The target is bacterial DNA polymerase subunit beta.

Target sequence: MEQIQEFCQRWQVTEFALFGSVLRDDFRTDSDIDILITFSPTAKRGLTETLQMRDELQAIFNRPVDLIVKAAIERSENWLRRKNILESAQVIYAA

Starting antibody Fv, with heavy (HC) and light (LC) chains each numbered sequentially: VH: EVQLVQSGAEVKKPGASVKVSCKASGYGFAVYSYHWVRQAPGQGLEWIGGILPLIGSIKYRQKFQGRVTMTADTSTSTVYMELSSLRSEDTAVYYCARGKVLLQKYGEINLISVWGQGTLVTVSS VL: DVQVTQSPSSLSASVGDRVTITCRSSQSALYGNGKNYLSWYLHKPGKAPQLLIYEASNRASGVPDRFSGSGSGTDFTLTISSLQPEDFATYYCMQNDDGYLTFGQGTKVEIK

In silico complex, binder last:
Amino acid sequence: MEQIQEFCQRWQVTEFALFGSVLRDDFRTDSDIDILITFSPTAKRGLTETLQMRDELQAIFNRPVDLIVKAAIERSENWLRRKNILESAQVIYAA
Amino acid sequence: EVQLVQSGAEVKKPGASVKVSCKASGYGFAVYSYHWVRQAPGQGLEWIGGILPLIGSIKYRQKFQGRVTMTADTSTSTVYMELSSLRSEDTAVYYCARGKVLLQKYGEINLISVWGQGTLVTVSS
Amino acid sequence: DVQVTQSPSSLSASVGDRVTITCRSSQSALYGNGKNYLSWYLHKPGKAPQLLIYEASNRASGVPDRFSGSGSGTDFTLTISSLQPEDFATYYCMQNDDGYLTFGQGTKVEIK
Repeated sequence: MEQIQEFCQRWQVTEFALFGSVLRDDFRTDSDIDILITFSPTAKRGLTETLQMRDELQAIFNRPVDLIVKAAIERSENWLRRKNILESAQVIYAA
Repeated sequence: EVQLVQSGAEVKKPGASVKVSCKASGYGFAVYSYHWVRQAPGQGLEWIGGILPLIGSIKYRQKFQGRVTMTADTSTSTVYMELSSLRSEDTAVYYCARGKVLLQKYGEINLISVWGQGTLVTVSS
Repeated sequence: DVQVTQSPSSLSASVGDRVTITCRSSQSALYGNGKNYLSWYLHKPGKAPQLLIYEASNRASGVPDRFSGSGSGTDFTLTISSLQPEDFATYYCMQNDDGYLTFGQGTKVEIK
């Protein structure tokens, strides 16, 4: 848990949530971890930072991670995916 | 909707070990924390430790460090507590409990709102 | 390390009485977000504990409004404004400390 707190502080993540199979009964020990994050308005973000964040989270969870920014999902035209993610996500860190 | 169903009562001799199970119903087993809390006769509630199955994070009260082992099996949605080197003062009702986890900048928070029915463990000669 | 002490250890009261229980901690429960992570539980013999109050002052779902919590930092209070027959039980405060949970010793509320 401290690794997630340190990650969120360093990357200026204000909200870190889980969604997908980890919230369902079909979650396996080898399942991917689906993560929904919200950044501070001042956070630096880019492809390099996104790849590094994913790699760090994969080390924390010891499995593949699918990292999604909440703002991007909120703007998605795929209403079913948007609904499923935003309504089911469980917040585990908040600044 | 969520229920925690614990294994049945145990009678043990001093020096033995006991392993209590707690099966969670409902969704999202791995994202919650699970805690063991006991109550000895005439005593208050005492937190033993907790586990977060998603990342295998475990914390024990120092008093129990070295005698307690907590494990989780995601495939069966079951958490376990094993207490070794039992003494008569370990006689208690052992509760499992589920918490919502919230990490804050300055620490981990667990909100315990779901409890199992309790398991009586009796340690006698 | 965190020590949580309740007062009184027991009390006798009648139905309709106002009951006040205090909880004092050796370490502040106030976090940097301005919230106090202290909870109150009710426990009756033969039953599982029941969450009453979280974050010092928020009632859990289904908890009657005669239960209220207050306080900040190291000093907290549970108040039952008008004691009902089903309220005779032992009450515990519990403090979160970075994943470690500490219960107070309990306050037994008995029929006078």

All structures and binding changes here come from computational prediction, and none is measured.

The first candidate carries HC Gln104Thr in CDR-H3, where the glutamine's backbone hydrogen-bonds to target Gln5. Following this mutation, the antibody is predicted to bind more strongly, and the candidate becomes the parent sequence. Thr104 keeps the same bond, while HC Val101 loses contact with target Met1. The contacts do not explain the gain, though a short, beta-branched side chain may steady the loop.

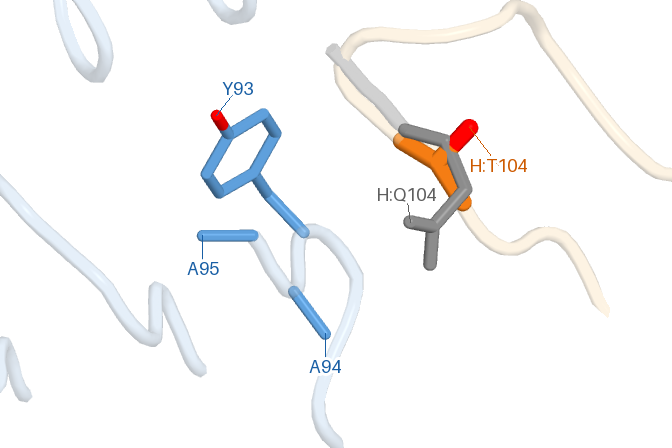
HC Gln104Thr, with the old side chain in gray, the new one in orange, and target Tyr93, Ala94 and Ala95 in blue. Dashes in these pictures mark polar contacts in a single prediction; the text counts only contacts that most of the models share.

HC Leu103Phe changes the neighboring leucine, which touches target Met1, Ile4, Gln5 and Tyr93 and forms backbone hydrogen bonds with Ile92 and Ala94. With this mutation, the modelled complex appears more stable than the parent's, and Phe103 is carried forward. The ring lies against target Glu2, Ile4, Gln5, Ile92 and Tyr93, with the backbone bonds intact, and probably fills this site more completely. Nearby, HC Leu102 reaches target Ile92 and HC Ile55 leaves target Met1. Target Glu2 gains a salt bridge with HC Lys59 but also sits close to the like-charged HC Glu108.

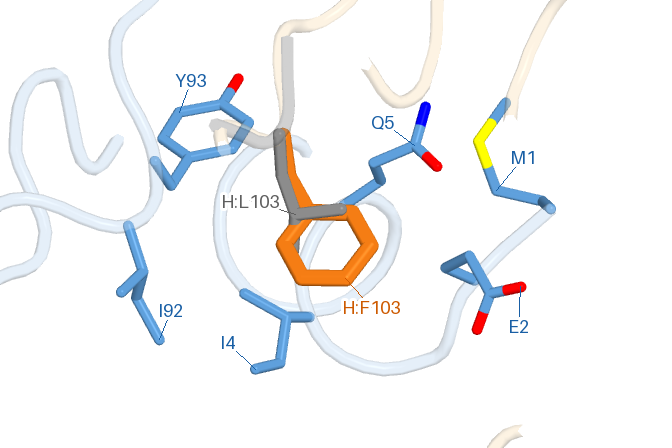
HC Leu103Phe among target Met1, Glu2, Ile4, Gln5, Ile92 and Tyr93.

In CDR-H2, HC Ile55Leu replaces an isoleucine resting on target Phe61. In terms of predicted binding, this is an improvement, and it joins the parent sequence. Leu55 holds on to target Phe61 and adds Ile4, although HC Phe103 no longer packs against target Ile92. Moving the branch point farther from the backbone likely helps the side chain span this hydrophobic surface.

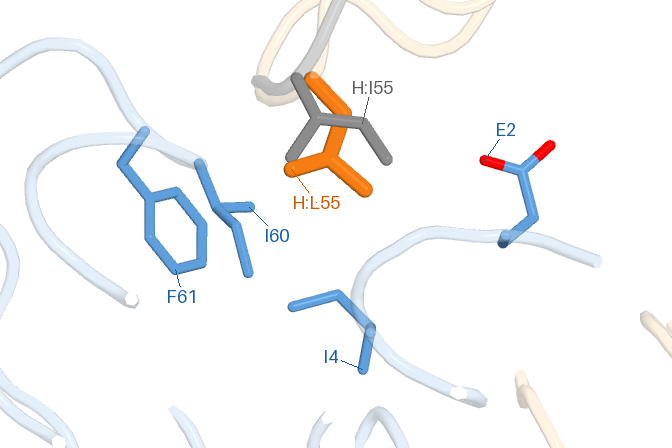
HC Ile55Leu beside target Glu2, Ile4, Ile60 and Phe61.

HC Tyr27Asp alters a CDR-H1 tyrosine that lies against Arg24 and Asp25 in a target loop. Predicted affinity stays about the same, and the parent sequence is retained. Asp27 still touches target Arg24 and hydrogen-bonds to the backbone of Asp25, but it also brings a negative charge near that residue's carboxylate. The new bond and the repulsion may roughly cancel.

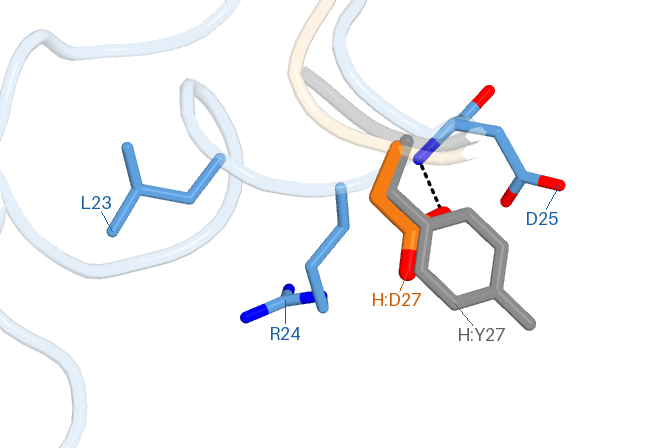
HC Tyr27Asp next to target Leu23, Arg24 and Asp25.

HC Thr104Arg replaces the threonine whose backbone bonds to target Gln5. Following this mutation, the antibody is expected to bind more weakly, so Thr104 stays. Arg104 preserves that bond, touches target Ala94 and hydrogen-bonds to the backbone of Ala94 and Ala95, while HC Phe103 regains its packing with target Ile92. These added contacts do not account for the decline. One possibility is that a long, flexible side chain supports the loop less well than threonine.

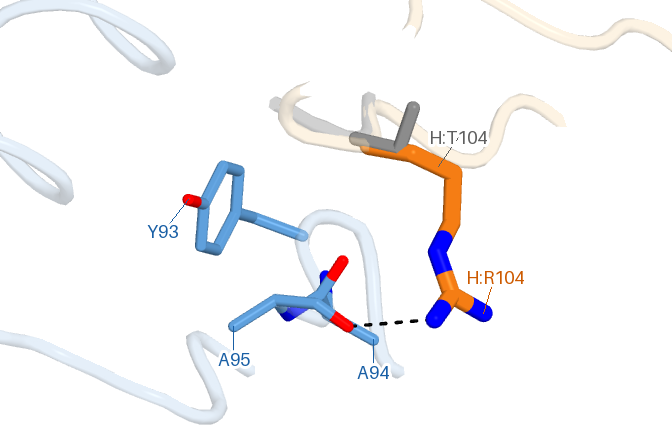
HC Thr104Arg near target Tyr93, Ala94 and Ala95.

HC Leu102Phe changes a CDR-H3 leucine seated on Ile92 and Tyr93 in a target strand. The modelled complex appears far less stable than the parent's, and the mutation is dropped. Phe102 contacts target Val91 and Ala94 instead, and the HC Lys105 backbone gains a hydrogen bond to target Gln9. The flat, rigid ring seems unable to occupy the leucine's place on the strand.

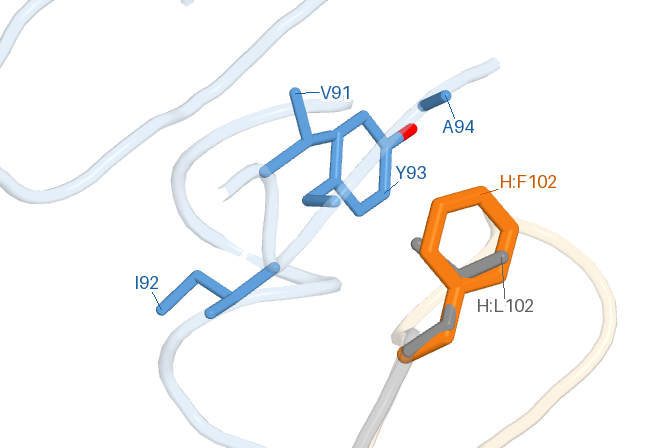
HC Leu102Phe along target Val91, Ile92, Tyr93 and Ala94.

HC Tyr27Phe removes the hydroxyl from the ring that meets target Arg24 and Asp25. For predicted binding, this is neither a gain nor a loss, and the parent sequence stands. The phenylalanine touches the same residues, suggesting that the hydroxyl contributes little.

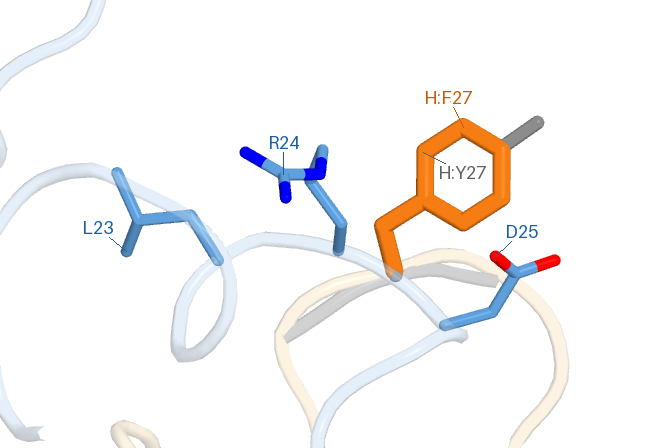
HC Tyr27Phe beside target Leu23, Arg24 and Asp25.

HC Val101Leu lengthens a CDR-H3 side chain that only grazes target Val91 and Ile92. Computed affinity is essentially unchanged, so Val101 remains. Leucine makes similarly marginal contact, while HC Phe103 picks up target Ile92 and HC Leu55 loses target Ile4. The position probably lies too far from the surface for an extra carbon to matter.

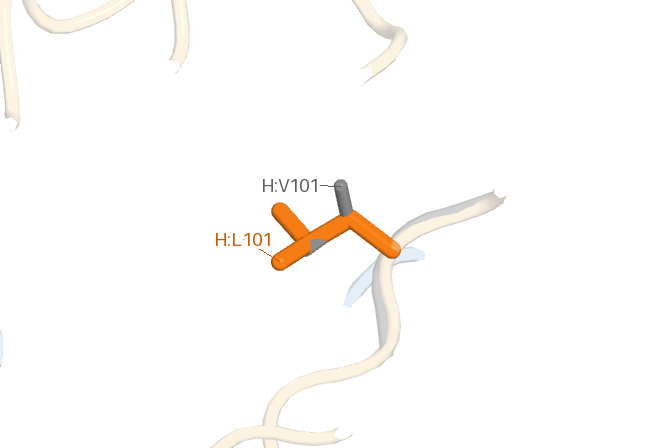
HC Val101Leu, with no target residue near enough to be drawn.

HC Phe103Thr replaces the ring lodged among target Glu2, Ile4, Gln5 and Tyr93. Following this mutation, predicted binding is weaker, and the parent keeps Phe103. Threonine maintains the backbone bonds to target Ile92 and Ala94, but its packing is limited to Met1 and Tyr93. Target Met1 now also meets HC Leu52, Leu55 and Val101, and HC Leu55 loses target Ile4. A small polar side chain likely leaves the site underfilled.

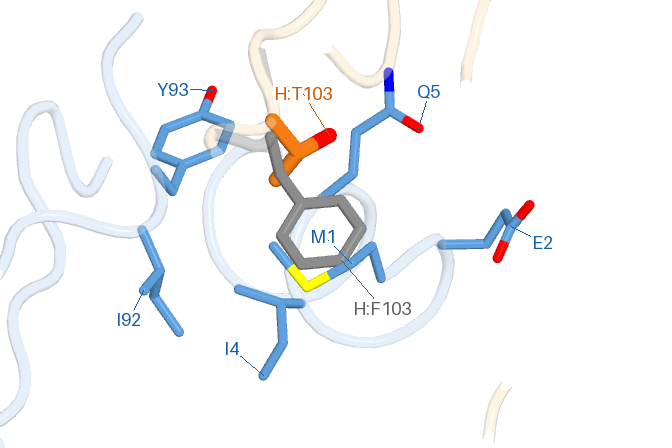
HC Phe103Thr among target Met1, Glu2, Ile4, Gln5, Ile92 and Tyr93.

HC Leu54Ile changes a CDR-H2 leucine in contact with target Val22 and Phe61. Carrying this mutation, the modelled complex appears more stable, and the candidate becomes the parent sequence. Ile54 retains those partners and adds target Phe27 and Ile33. Since the side chains are isomers, the gain probably reflects a closer match in shape to this hydrophobic pocket.

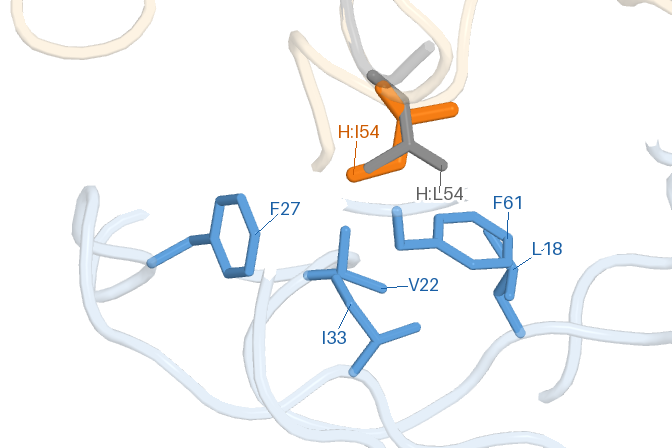
HC Leu54Ile with target Leu18, Val22, Phe27, Ile33 and Phe61.

HC Ile54Glu substitutes an acidic residue for the isoleucine surrounded by target Val22, Phe27, Ile33 and Phe61. In terms of predicted binding, this is a large step backward, and Ile54 is kept. The antibody can no longer be placed reliably on the target, so no new contacts can be described. A likely cause is the cost of stripping water from a carboxylate to bury it among nonpolar side chains.

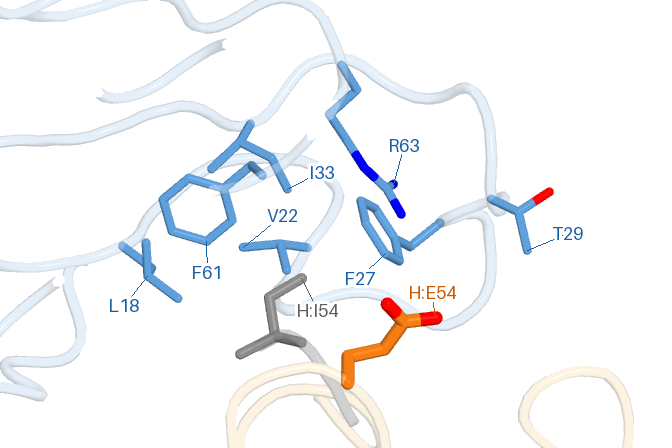
HC Ile54Glu with target Val22, Phe27, Thr29, Ile33, Phe61 and Arg63.

HC Tyr27Phe is now applied to the parent containing Ile54, where the tyrosine still rests on target Arg24 and Asp25. Predicted affinity holds about level, and the mutation is not adopted. The ring keeps the same partners, so the hydroxyl appears dispensable in this background too.

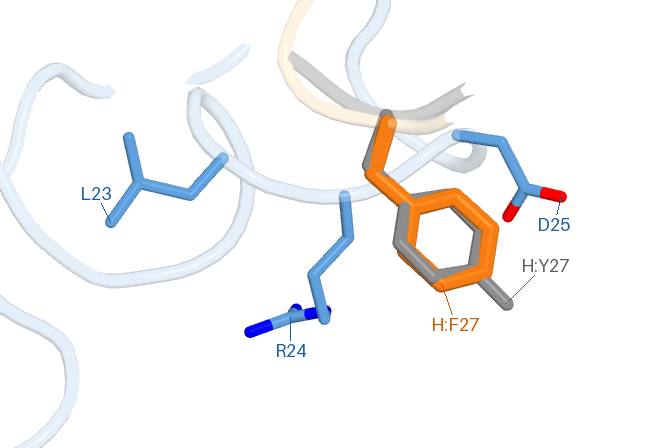
HC Tyr27Phe alongside target Leu23, Arg24 and Asp25.

HC Gly28Asp adds a side chain where the CDR-H1 backbone hydrogen-bonds to the backbone of target Leu23. Following this mutation, the antibody is predicted to bind much more weakly, and Gly28 stays. Asp28 touches target Leu23, but the hydrogen bond is gone. Glycine probably permits a close approach or a backbone conformation that aspartate cannot match.

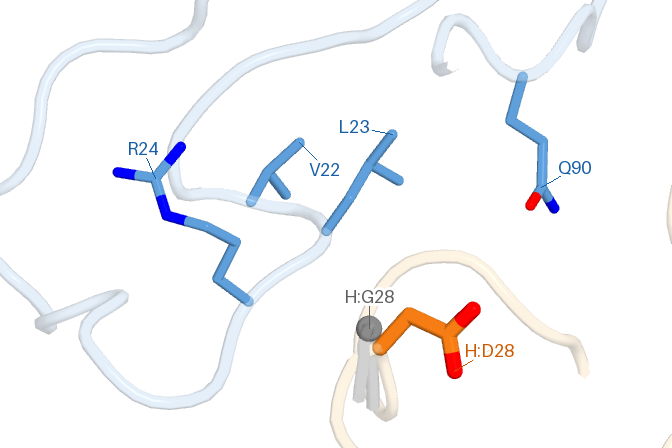
HC Gly28Asp near target Val22, Leu23, Arg24 and Gln90.

HC Tyr32Phe alters a CDR-H1 tyrosine that both leans on target Gln90 and hydrogen-bonds to it. The modelled complex appears about as stable as the parent's, and Tyr32 is retained. Phe32 preserves the packing without the bond. That bond may bring little net benefit, as is common when water can satisfy the same groups.

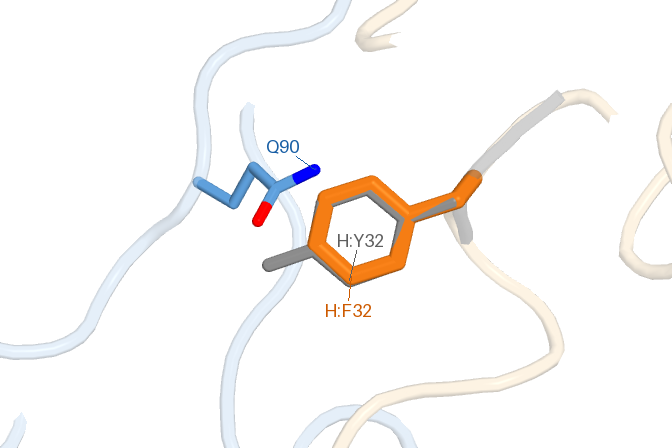
HC Tyr32Phe beside target Gln90.

HC Leu102Trp puts an indole in place of the leucine lying across target Ile92 and Tyr93. For predicted binding, this is a step backward, and the parent sequence is unchanged. Trp102 touches target Ile92 but not Tyr93, and the adjacent HC Phe103 loses target Ile4 and Tyr93. Both aromatic replacements at HC 102 thus give up the contact with target Tyr93. The larger tryptophan costs less than phenylalanine did, which points to shape more than size alone.

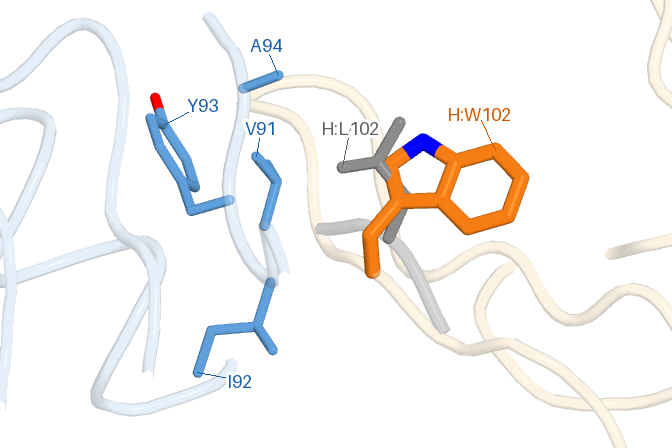
HC Leu102Trp along target Val91, Ile92, Tyr93 and Ala94.

HC Tyr27Trp enlarges the ring next to target Arg24 and Asp25. Predicted affinity stays about the same, so Tyr27 remains. Tryptophan meets the same residues and gains no others. With tyrosine, aspartate, phenylalanine and tryptophan all faring alike, this position seems to place few demands on its side chain.

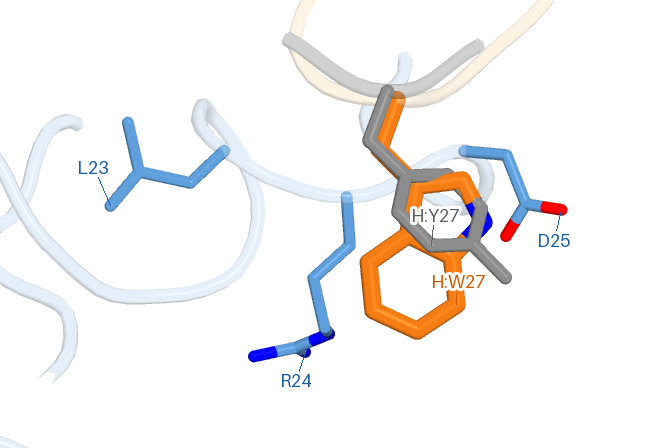
HC Tyr27Trp next to target Leu23, Arg24 and Asp25.

HC Ile54Tyr introduces an aromatic residue where isoleucine contacts target Val22, Phe27, Ile33 and Phe61. Following this mutation, computed binding is far weaker, and the parent keeps Ile54. The predicted arrangement of the complex is too uncertain to assign contacts. Tyrosine is plausibly too long and rigid for the pocket, and its hydroxyl may find no partner there.

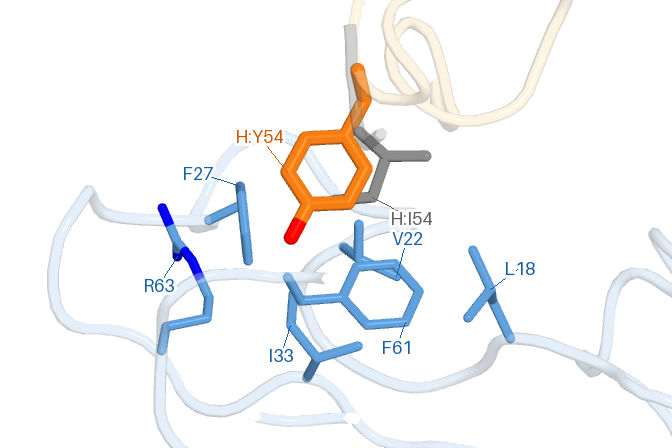
HC Ile54Tyr with target Leu18, Val22, Phe27, Ile33, Phe61 and Arg63.

The best candidate overall is HC Leu54Ile + Ile55Leu + Leu103Phe + Gln104Thr, with the LC unchanged. It is predicted to bind far more strongly than the starting antibody, and its interface is modelled with confidence.

Final sequence: VH: EVQLVQSGAEVKKPGASVKVSCKASGYGFAVYSYHWVRQAPGQGLEWIGGILPILGSIKYRQKFQGRVTMTADTSTSTVYMELSSLRSEDTAVYYCARGKVLFTKYGEINLISVWGQGTLVTVSS VL: DVQVTQSPSSLSASVGDRVTITCRSSQSALYGNGKNYLSWYLHKPGKAPQLLIYEASNRASGVPDRFSGSGSGTDFTLTISSLQPEDFATYYCMQNDDGYLTFGQGTKVEIK

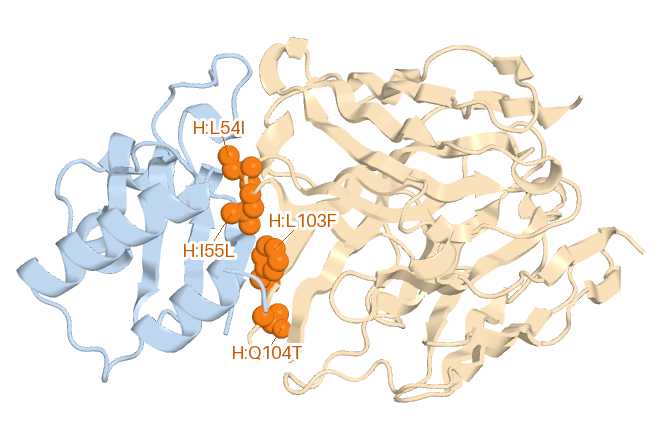
The whole final complex, with the target in pale blue, the antibody in pale orange and the side chains that differ from the start as orange spheres.

The predictions favor a binder that combines closely fitted hydrophobic side chains with backbone hydrogen bonds, all supplied here by the HC. In CDR-H3, they favor leucine at 102 against target Ile92 and Tyr93, and a large hydrophobic residue, phenylalanine, at 103, between the target helix bearing Ile4 and Gln5 and the strand bearing Tyr93. The HC 103 backbone pairs with target Ile92 and Ala94, and a compact threonine is preferred at HC 104, whose backbone bonds to target Gln5.

In CDR-H2, the preference is for aliphatic side chains with particular branching: isoleucine at 54 in the pocket of target Val22, Phe27, Ile33 and Phe61, and leucine at 55 across target Ile4 and Phe61. In CDR-H1, glycine at 28 preserves the backbone bond to target Leu23. HC Ala30 and Val31 also cover hydrophobic surface, though neither is varied here. HC 27, 32 and 101 accept the replacements tried without a predicted gain.

The predictions argue against an acidic or bulky aromatic residue at HC 54, aromatic rings at HC 102, a small polar residue at HC 103 and aspartate at HC 28. They also disfavor arginine at HC 104 despite its extra hydrogen bonds, so added contacts alone are no assurance of better predicted binding.